# A helical minibinder and a protein E-like domain

Target sequence: MLINNSLLSIIFLLSFSAYANNWQEIGKDSNGHIHYVDINNIREGDGVIYYWSLMNFLETTTLGTRSNVSKYKVDCTDEKQTWLSYVYFSESMGKGKKITSLVPVWNHYGSTLNEIRNLTPNSIEYRLMRFVCEKKM

Starting binder sequence: MSLDELKKHVEFILKTSKNKEVKKLAREYLSLFPKVKRAGKLSKDVRKILAKLFRAWHNDQIKPR

Computed backbone of the complex, before any changes:
């Protein structure tokens, strides 16, 4: 009885954690902010990779924000990235109040492209791309 | 997000930013808004203005003080 109850609890907890965010730290940028990728939500579609990145700010901004969660799509072949949406939060790690946000789906047609191939390999944008592109392998 | 919600977001940026480039881009979009509203869509040139605005605004917010 205890073994069966323990096994059910363990299975349930593992299943639950598979649906939660899992922020893996990638690195610090030149401004001192720390960047993460949600490794539970890397998605492949139409020859590109979609992912969510979190930035923890070194200091609270003048708008009272401590972190940002952004959605991107990246073309791993062309090494180009599009910024799809953002949310700014009052606390670190995407916690607290949503201070401001934008879902610019109509800007999706490449209006915010970042040509990562032109950046140094040390840049945080390059490191994020390599991480998500290699992860899908 | 609706065009009216987008306009309000750009107005928020204009009101709260002290960055001259951010404010210039916000005003540029807002001056075009009546035409955007009539068209019911964002042209390629208008989307470029918005992309520059959001990138500049983000970068300004995250710079060390």
């Amino acid at each position: 009885m205890l073994i069966n109850n323990s096994l059910l609890s363990i299975i349930f907890l593992l299943s639950f954690s598979a649906y939660a965010n899992n922020w893996q730290e990638i690195g610090k940028d030149s401004n001192g902010h720390i960047h993460y990728v949600d490794i539970n939500n890397i998605r492949e579609g139409d020859g590109v990779i979609y992912y969510w990145s979190l930035m923890n700010f070194l200091e609270t901004t003048t708008l009272g924000t401590r972190s940002n969660v952004s959605k991107y799509k990246v073309d791993c072949t062309d090494e180009k990235q599009t910024w799809l949406s953002y949310v700014y939060f009052s606390e670190s790690m995407g916690k607290g109040k949503k201070i401001t946000s934008l879902v610019p789906v109509w800007n999706h047609y490449g209006s915010t492209l970042n040509e990562i191939r032109n950046l140094t390999p040390n840049s945080i944008e390059y490191r994020l791309m390599r991480f998500v592109c290699e992860k899908k392998m | 997000m609706s065009l009216d919600e987008l306009k309000k977001h750009v107005e928020f940026i204009l009101k709260t930013s002290k960055n001259k480039e951010v404010k210039k881009l916000a005003r540029e979009y807002l001056s075009l808004f009546p035409k955007v509203k009539r068209a019911g869509k964002l042209s390629k040139d208008v989307r470029k203005i918005l992309a520059k605005l959001f990138r500049a605004w983000h970068n300004d917010q995250i710079k060390p003080r």

The target is a surface-adhesin protein E-like domain-containing protein from Pseudomonadota. The site spans strands bearing Trp83, Tyr86, Tyr88 and Leu102, with a helical stretch around Trp106 and Tyr109 on one side and residues near His33 and Leu63 on the other. The 65-residue binder meets it mainly through helices 1 and 3.

All structures and binding outcomes here are computed, and none has been tested experimentally. Each mutant is made from the baseline, the best design so far, and compared with it. Replaced residues always belong to the binder, and the partners they touch belong to the target.

## Where the two helices meet the target

Leu6, in helix 1, packs against the target's Trp106. Is the Leu6 to Val mutant predicted to bind more strongly? No, it appears to bind more weakly. Valine only grazes Tyr109, and is probably too short to reach Trp106 in this pose.

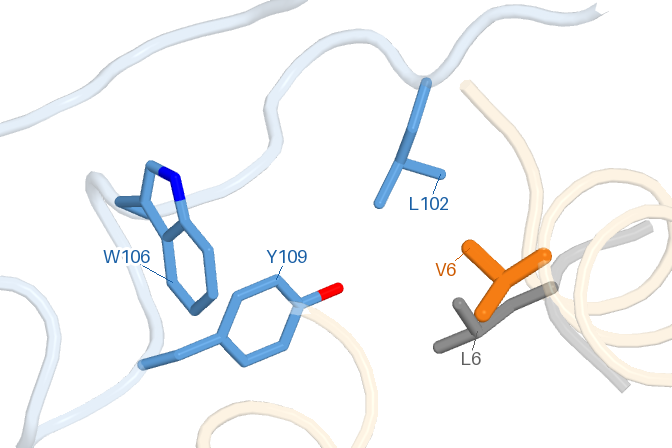
Leu6 to Val near the target's Leu102, Trp106 and Tyr109, with the old side chain gray, the new one orange and target residues blue. The close-ups each come from a single predicted structure, whose polar contacts are dashed; the text counts only contacts that most of the models share.

In helix 3, Trp57 lies against the target's Leu63, Tyr86, Tyr88 and Thr100. The binder's His58 touches Trp83 and hydrogen-bonds to Tyr88, while its Ile62 meets His33, Met55 and Phe57. How does a mutant combining Trp57 to Tyr, His58 to Met and Ile62 to Tyr stack up? Its predicted binding falls far behind, and no reliable pose emerges. A smaller ring, a lost hydrogen-bonding group and added bulk could each contribute.

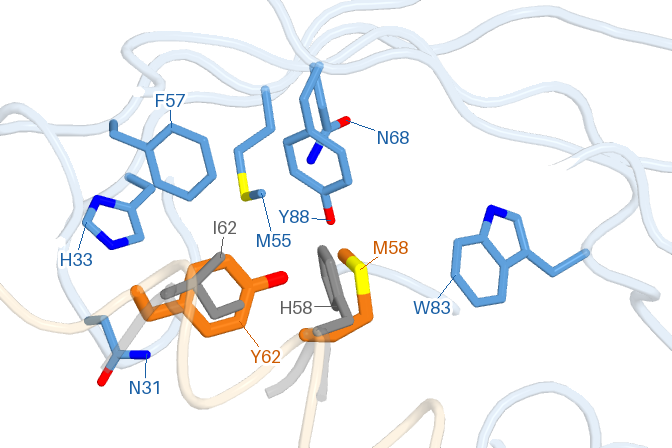
Ile62 to Tyr and His58 to Met, with the target's His33, Met55, Phe57, Trp83 and Tyr88.

Phe12, in helix 1, only brushes the target's Leu63 and Thr100. True or false: would Phe12 to Ile boost affinity? False; predicted affinity drops sharply, and the binder cannot be placed with confidence. Such light contacts do not explain the loss, though the ring may help support the binder's own fold.

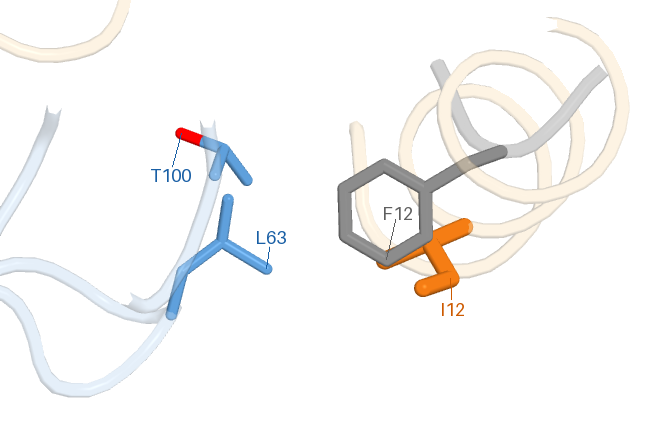
Phe12 to Ile beside the target's Leu63 and Thr100.

Ser2, in helix 1, has no lasting partner, Phe12 sits lightly on the target, and Arg55 in helix 3 hydrogen-bonds to the backbone of the target's Thr112. How do Ser2 to Thr, Phe12 to Leu and Arg55 to Leu together alter the interaction? The modelled interaction is diminished. Thr2 finds no partner either, Leu12 packs on Leu63, and the binder's Lys52 reaches Leu113. Leu55 merely skims Trp83 and Leu113; its lost hydrogen bond is one possible cost among the combined changes.

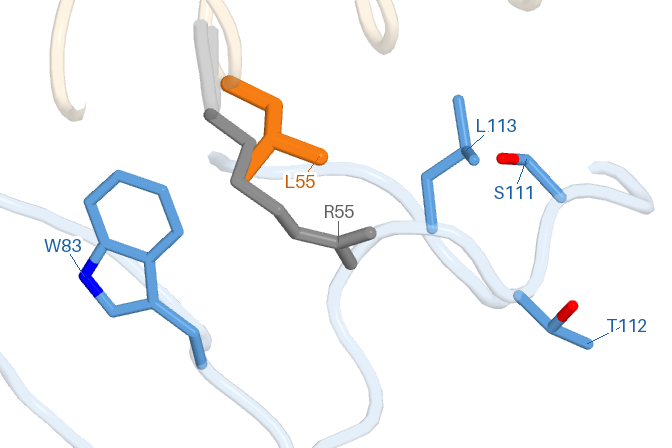
Arg55 to Leu near the target's Trp83, Thr112 and Leu113.

## The N-terminus and the strand face

Ser2 makes no stable contact from the start of helix 1. Is the Ser2 to Trp mutant predicted to bind more strongly? Yes, and it becomes the baseline. The indole packs on the target's Val105 and His108, and the pose shifts: the binder's Glu5 reaches Val103, and its His9 gains Thr100 and Ser101. Its Leu6 and Leu42 leave Trp106, and Trp57 leaves Leu63. The large ring probably gives this end of the helix a foothold.

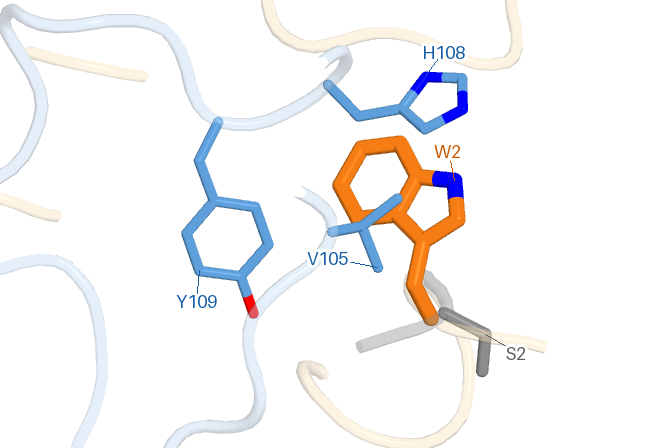
Ser2 to Trp near the target's Val105, His108 and Tyr109, with the old binder laid onto the new pose.

Leu6 now only grazes the target's Leu102 and Tyr109. The binder's Arg55 bonds to the backbone of Glu115, and its His58 still engages Trp83 and Tyr88. Where does a mutant with Leu6 to Phe, Arg55 to Tyr and His58 to Asn stand? Far behind the baseline in predicted binding. Phe6 reaches Val105 and Asn58 keeps the Tyr88 bond, but Tyr55 loses the backbone bond and the binder's His9 lets go of Thr100 and Ser101. This mutant alone cannot apportion the loss.

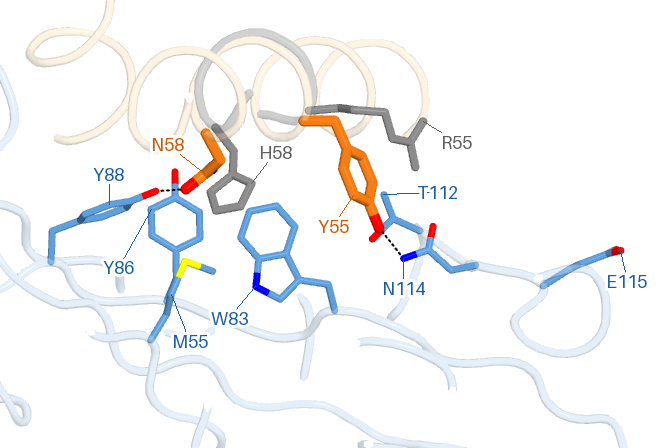
His58 to Asn and Arg55 to Tyr, with the target's Trp83, Tyr88, Asn114 and Glu115.

True or false: would His58 to Asn alone, at that same contact with the target's Trp83 and Tyr88, boost affinity? False; computed affinity falls steeply, so this replacement could account for the previous loss. Asparagine keeps both partners and adds Tyr86, yet helix 1 loses packing on Ile99, Ser101 and Val103. The histidine ring may set the binder's angle in a way an amide cannot.

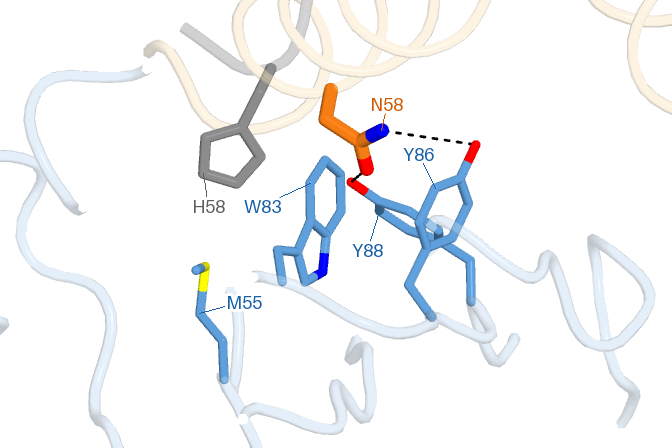
His58 to Asn among the target's Met55, Trp83, Tyr86 and Tyr88.

In the baseline, Phe12 packs on the target's Leu63, Ile99 and Thr100. What does Phe12 to Tyr do to the interaction? It is predicted to weaken it. Tyrosine keeps only Thr100, and helix 1 loses other packing, although helix 3 gains some. The added hydroxyl probably suits this largely nonpolar patch poorly.

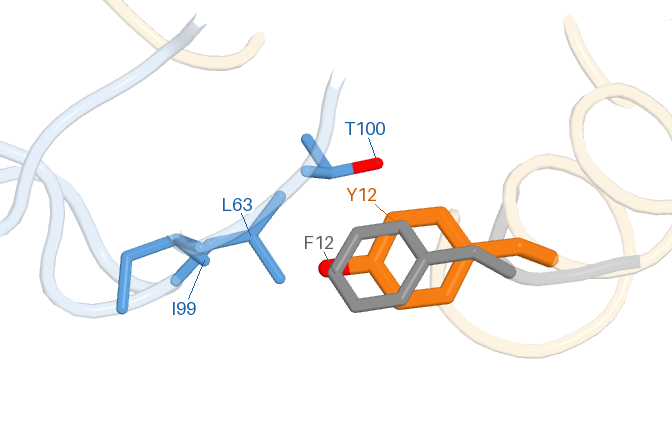
Phe12 to Tyr beside the target's Leu63, Ile99 and Thr100.

Leu50, in helix 3, has only a glancing contact with the target's Leu113. Is the Leu50 to Ile mutant expected to bind more strongly? No, it appears to bind much more weakly. Isoleucine reaches Tyr109, but helix 1 loses packing on Ser101, Val103 and Val105. Branching nearer the backbone may disturb how the binder's helices fit together.

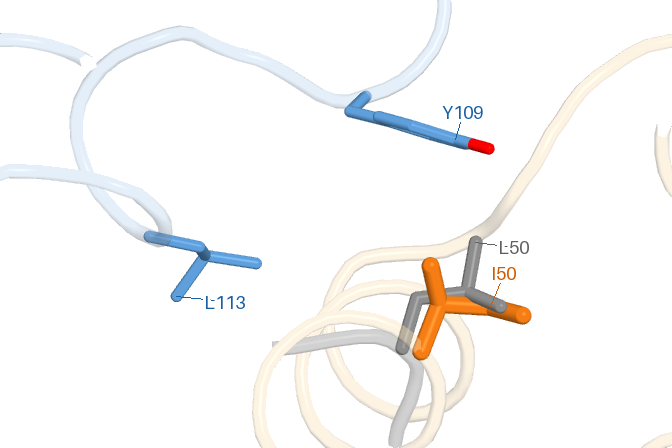
Leu50 to Ile near the target's Tyr109 and Leu113.

## Helix 3 and its neighbouring loops

Phe54, midway along helix 3, rests on the target's Leu102. How does Phe54 to Val compare with the baseline? It comes out ahead in predicted binding and is carried forward. Valine keeps Leu102 and adds Trp83 and Tyr86, so a compact side chain may let the helix settle closer to these rings.

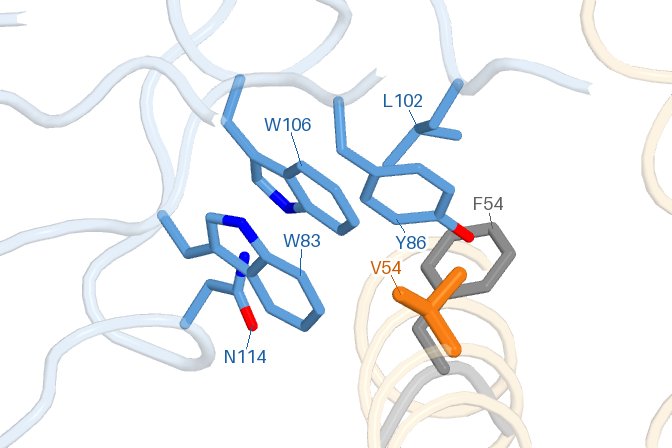
Phe54 to Val among the target's Trp83, Tyr86, Leu102 and Trp106.

Leu6 now touches the target's Val105, Gln61 in helix 3 touches Tyr88, and Pro64 in the tail touches Asn31. True or false: would Leu6 to Val, Gln61 to Val and Pro64 to Lys together boost affinity? True, predicted affinity rises, and all three enter the baseline. Val6 packs on Leu102, Val61 on the target's Thr61, Leu63 and Tyr88, and Lys64 makes a backbone hydrogen bond to Asn31. The binder's Trp57 regains Leu63, while its Thr16 and Arg55 lose contacts. No replacement can take sole credit; Val6, unhelpful earlier, may suit the shifted pose or be offset by the others.

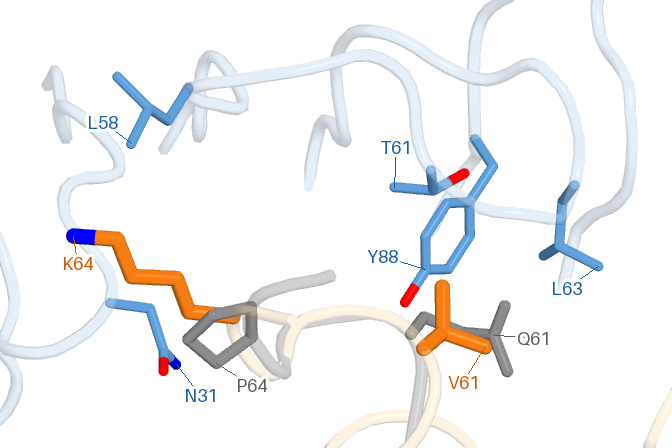
Gln61 to Val and Pro64 to Lys, with the target's Asn31, Thr61, Leu63 and Tyr88.

Leu42, in a loop, packs on the target's Tyr109 and makes a backbone hydrogen bond to it. Ala51, in helix 3, touches Leu113 and Asn114, and Ile62 packs on the target's Met55 and Phe57. How do Leu42 to Ala, Ala51 to Val and Ile62 to Ser change the interaction? In the prediction it is greatly diminished. Val51 keeps the same partners, but Ala42 loses its hold and Ser62 retains only backbone bonds to Asn31 and His33. Lost nonpolar packing at both ends is a likely cause.

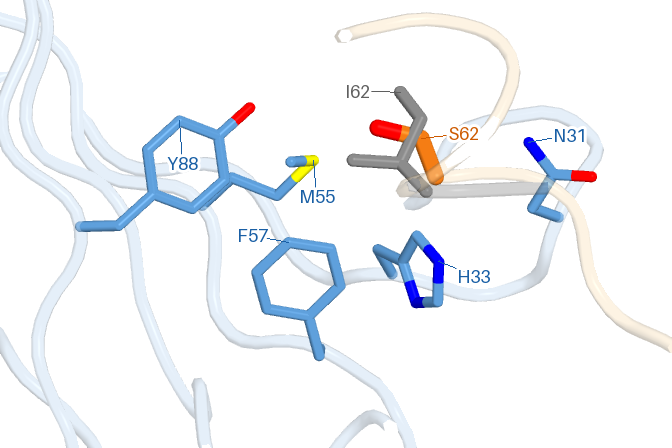
Ile62 to Ser near the target's Asn31, His33, Met55 and Phe57.

Lys64 meets the target's Asn31 through a backbone hydrogen bond. Is the Lys64 to Ile mutant predicted to bind more strongly? No, it appears comparable, and lysine stays. Isoleucine exchanges the bond for packing on the target's Asn31, His33, Leu58 and Glu59. The tail may be too flexible for these contacts to add much.

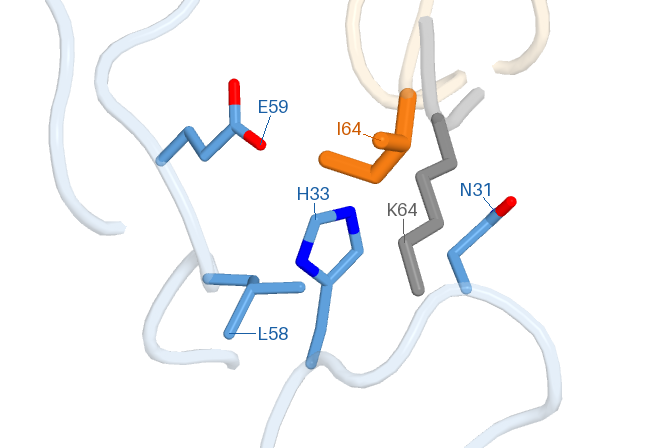
Lys64 to Ile beside the target's Asn31, His33, Leu58 and Glu59.

Arg47, early in helix 3, lies against the target's Tyr109. How does Arg47 to Gln stack up? Predicted binding is roughly level, so arginine remains. Glutamine keeps Tyr109, adds Trp106 and Leu113, and hydrogen-bonds to Ser111. The extra contacts bring no clear gain, but the positive charge seems dispensable.

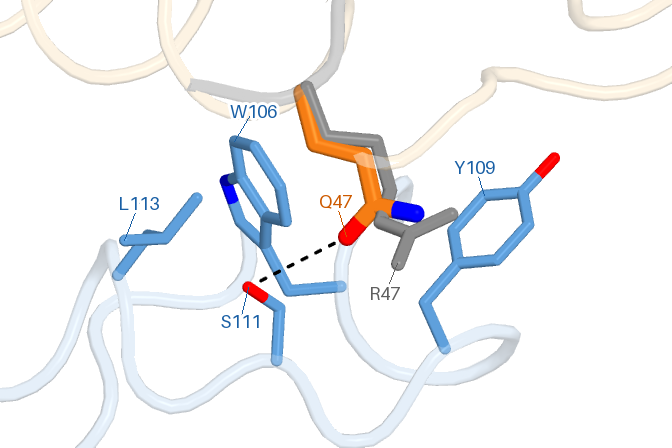
Arg47 to Gln among the target's Trp106, Tyr109, Ser111 and Leu113.

## Helix 1 and the tip of helix 3

Phe12 still sits on the target's Leu63, Ile99 and Thr100. True or false: would Phe12 to His boost affinity? False; modelled affinity drops a long way. Like tyrosine, histidine keeps only Thr100. With isoleucine also faring badly, the position seems to need a ring that is nonpolar.

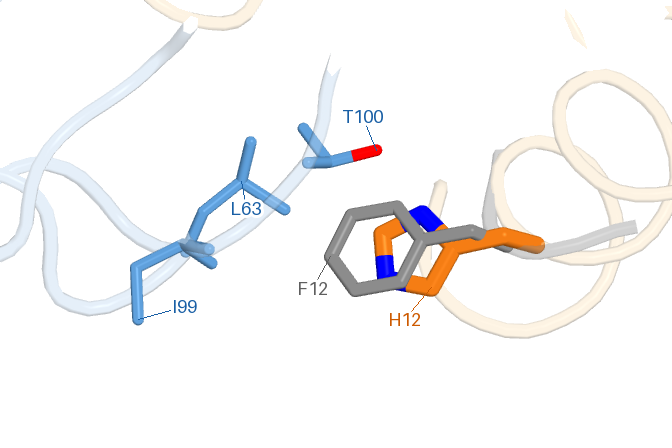
Phe12 to His beside the target's Leu63, Ile99 and Thr100.

Val6 packs on the target's Leu102. How does Val6 to Ser affect the interaction? The computed interaction weakens. Serine hardly reaches Leu102, and the binder's Glu5 loses Val103. A small polar group probably covers the leucine poorly.

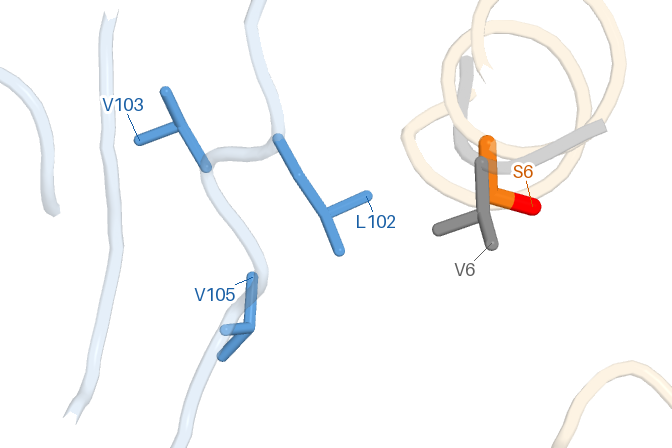
Val6 to Ser near the target's Leu102, Val103 and Val105.

Trp2 rests on the target's Val105 and Tyr109. Is the Trp2 to Thr mutant predicted to bind more strongly? No, it appears to bind more weakly. Threonine has no stable partner, and the binder's Met1 moves onto Leu102 and Val103 without making up the loss. As with serine, the side chain is probably too short.

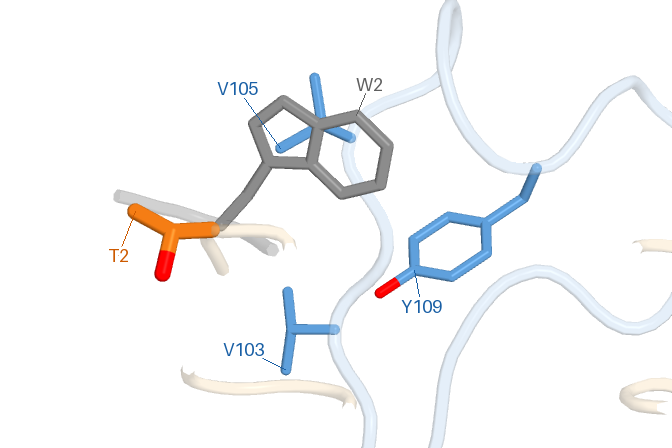
Trp2 to Thr near the target's Val103, Val105 and Tyr109.

Val6 touches the target's Leu102, Ala51 its Leu113 and Asn114, and Ile62 its Met55 and Phe57. How does a mutant with Val6 to Ile, Ala51 to Ser and Ile62 to His compare? It falls behind in predicted binding. Ile6 keeps Leu102, Ser51 loses Asn114, and His62 keeps the old partners while adding a hydrogen bond to Tyr88. Helix 1 loses contacts with Ser101 and Val103, perhaps outweighing that bond, though no single replacement can be blamed.

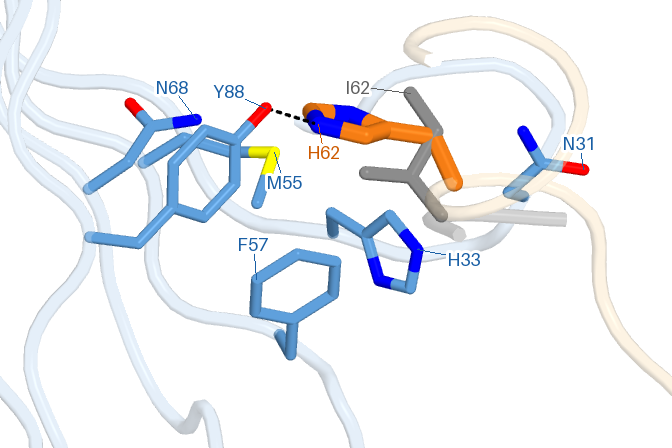
Ile62 to His among the target's His33, Met55, Phe57 and Tyr88.

## What this target wants from a binder

The best design carries Ser2 to Trp, Leu6 to Val, Phe54 to Val, Gln61 to Val and Pro64 to Lys. It has a confidently modelled interface and far better predicted binding than the start.

Its sequence: MWLDEVKKHVEFILKTSKNKEVKKLAREYLSLFPKVKRAGKLSKDVRKILAKLVRAWHNDVIKKR

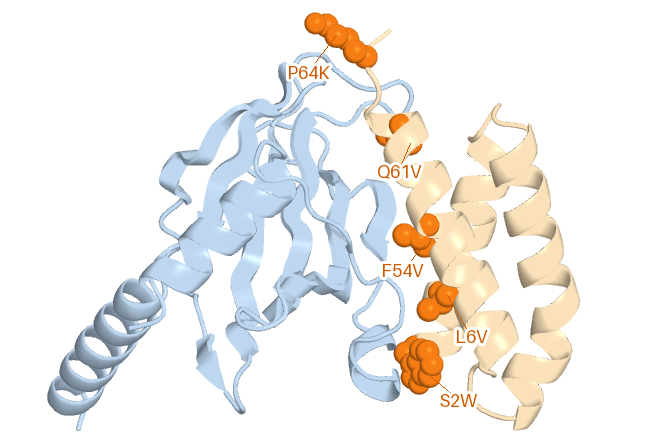
The whole final complex, with the target pale blue, the binder pale orange and side chains that differ from the start as orange spheres.

On helix 1, the predictions favor a large ring at position 2 against the target's Val105 and Tyr109, a modest nonpolar residue at 6 against Leu102, and phenylalanine at 12 against Leu63 and Ile99. The binder's His9, never varied, hydrogen-bonds to Tyr86, Thr100 and Ser101.

On helix 3, they favor leucine at 50, compact valine at 54 over the target's Tyr86, and histidine at 58 against Trp83 and Tyr88. The binder's Trp57, Val61 and Ile62 extend the nonpolar contact, and its Leu42 holds Tyr109, though these were changed only in groups. Positions 47 and 64 appear more tolerant.

The predictions argue against small polar residues at 2 and 6, polar rings or isoleucine at 12, isoleucine at 50 and asparagine at 58. They also caution against judging a replacement by its own contacts, since a local gain often comes with a looser fit along helix 1.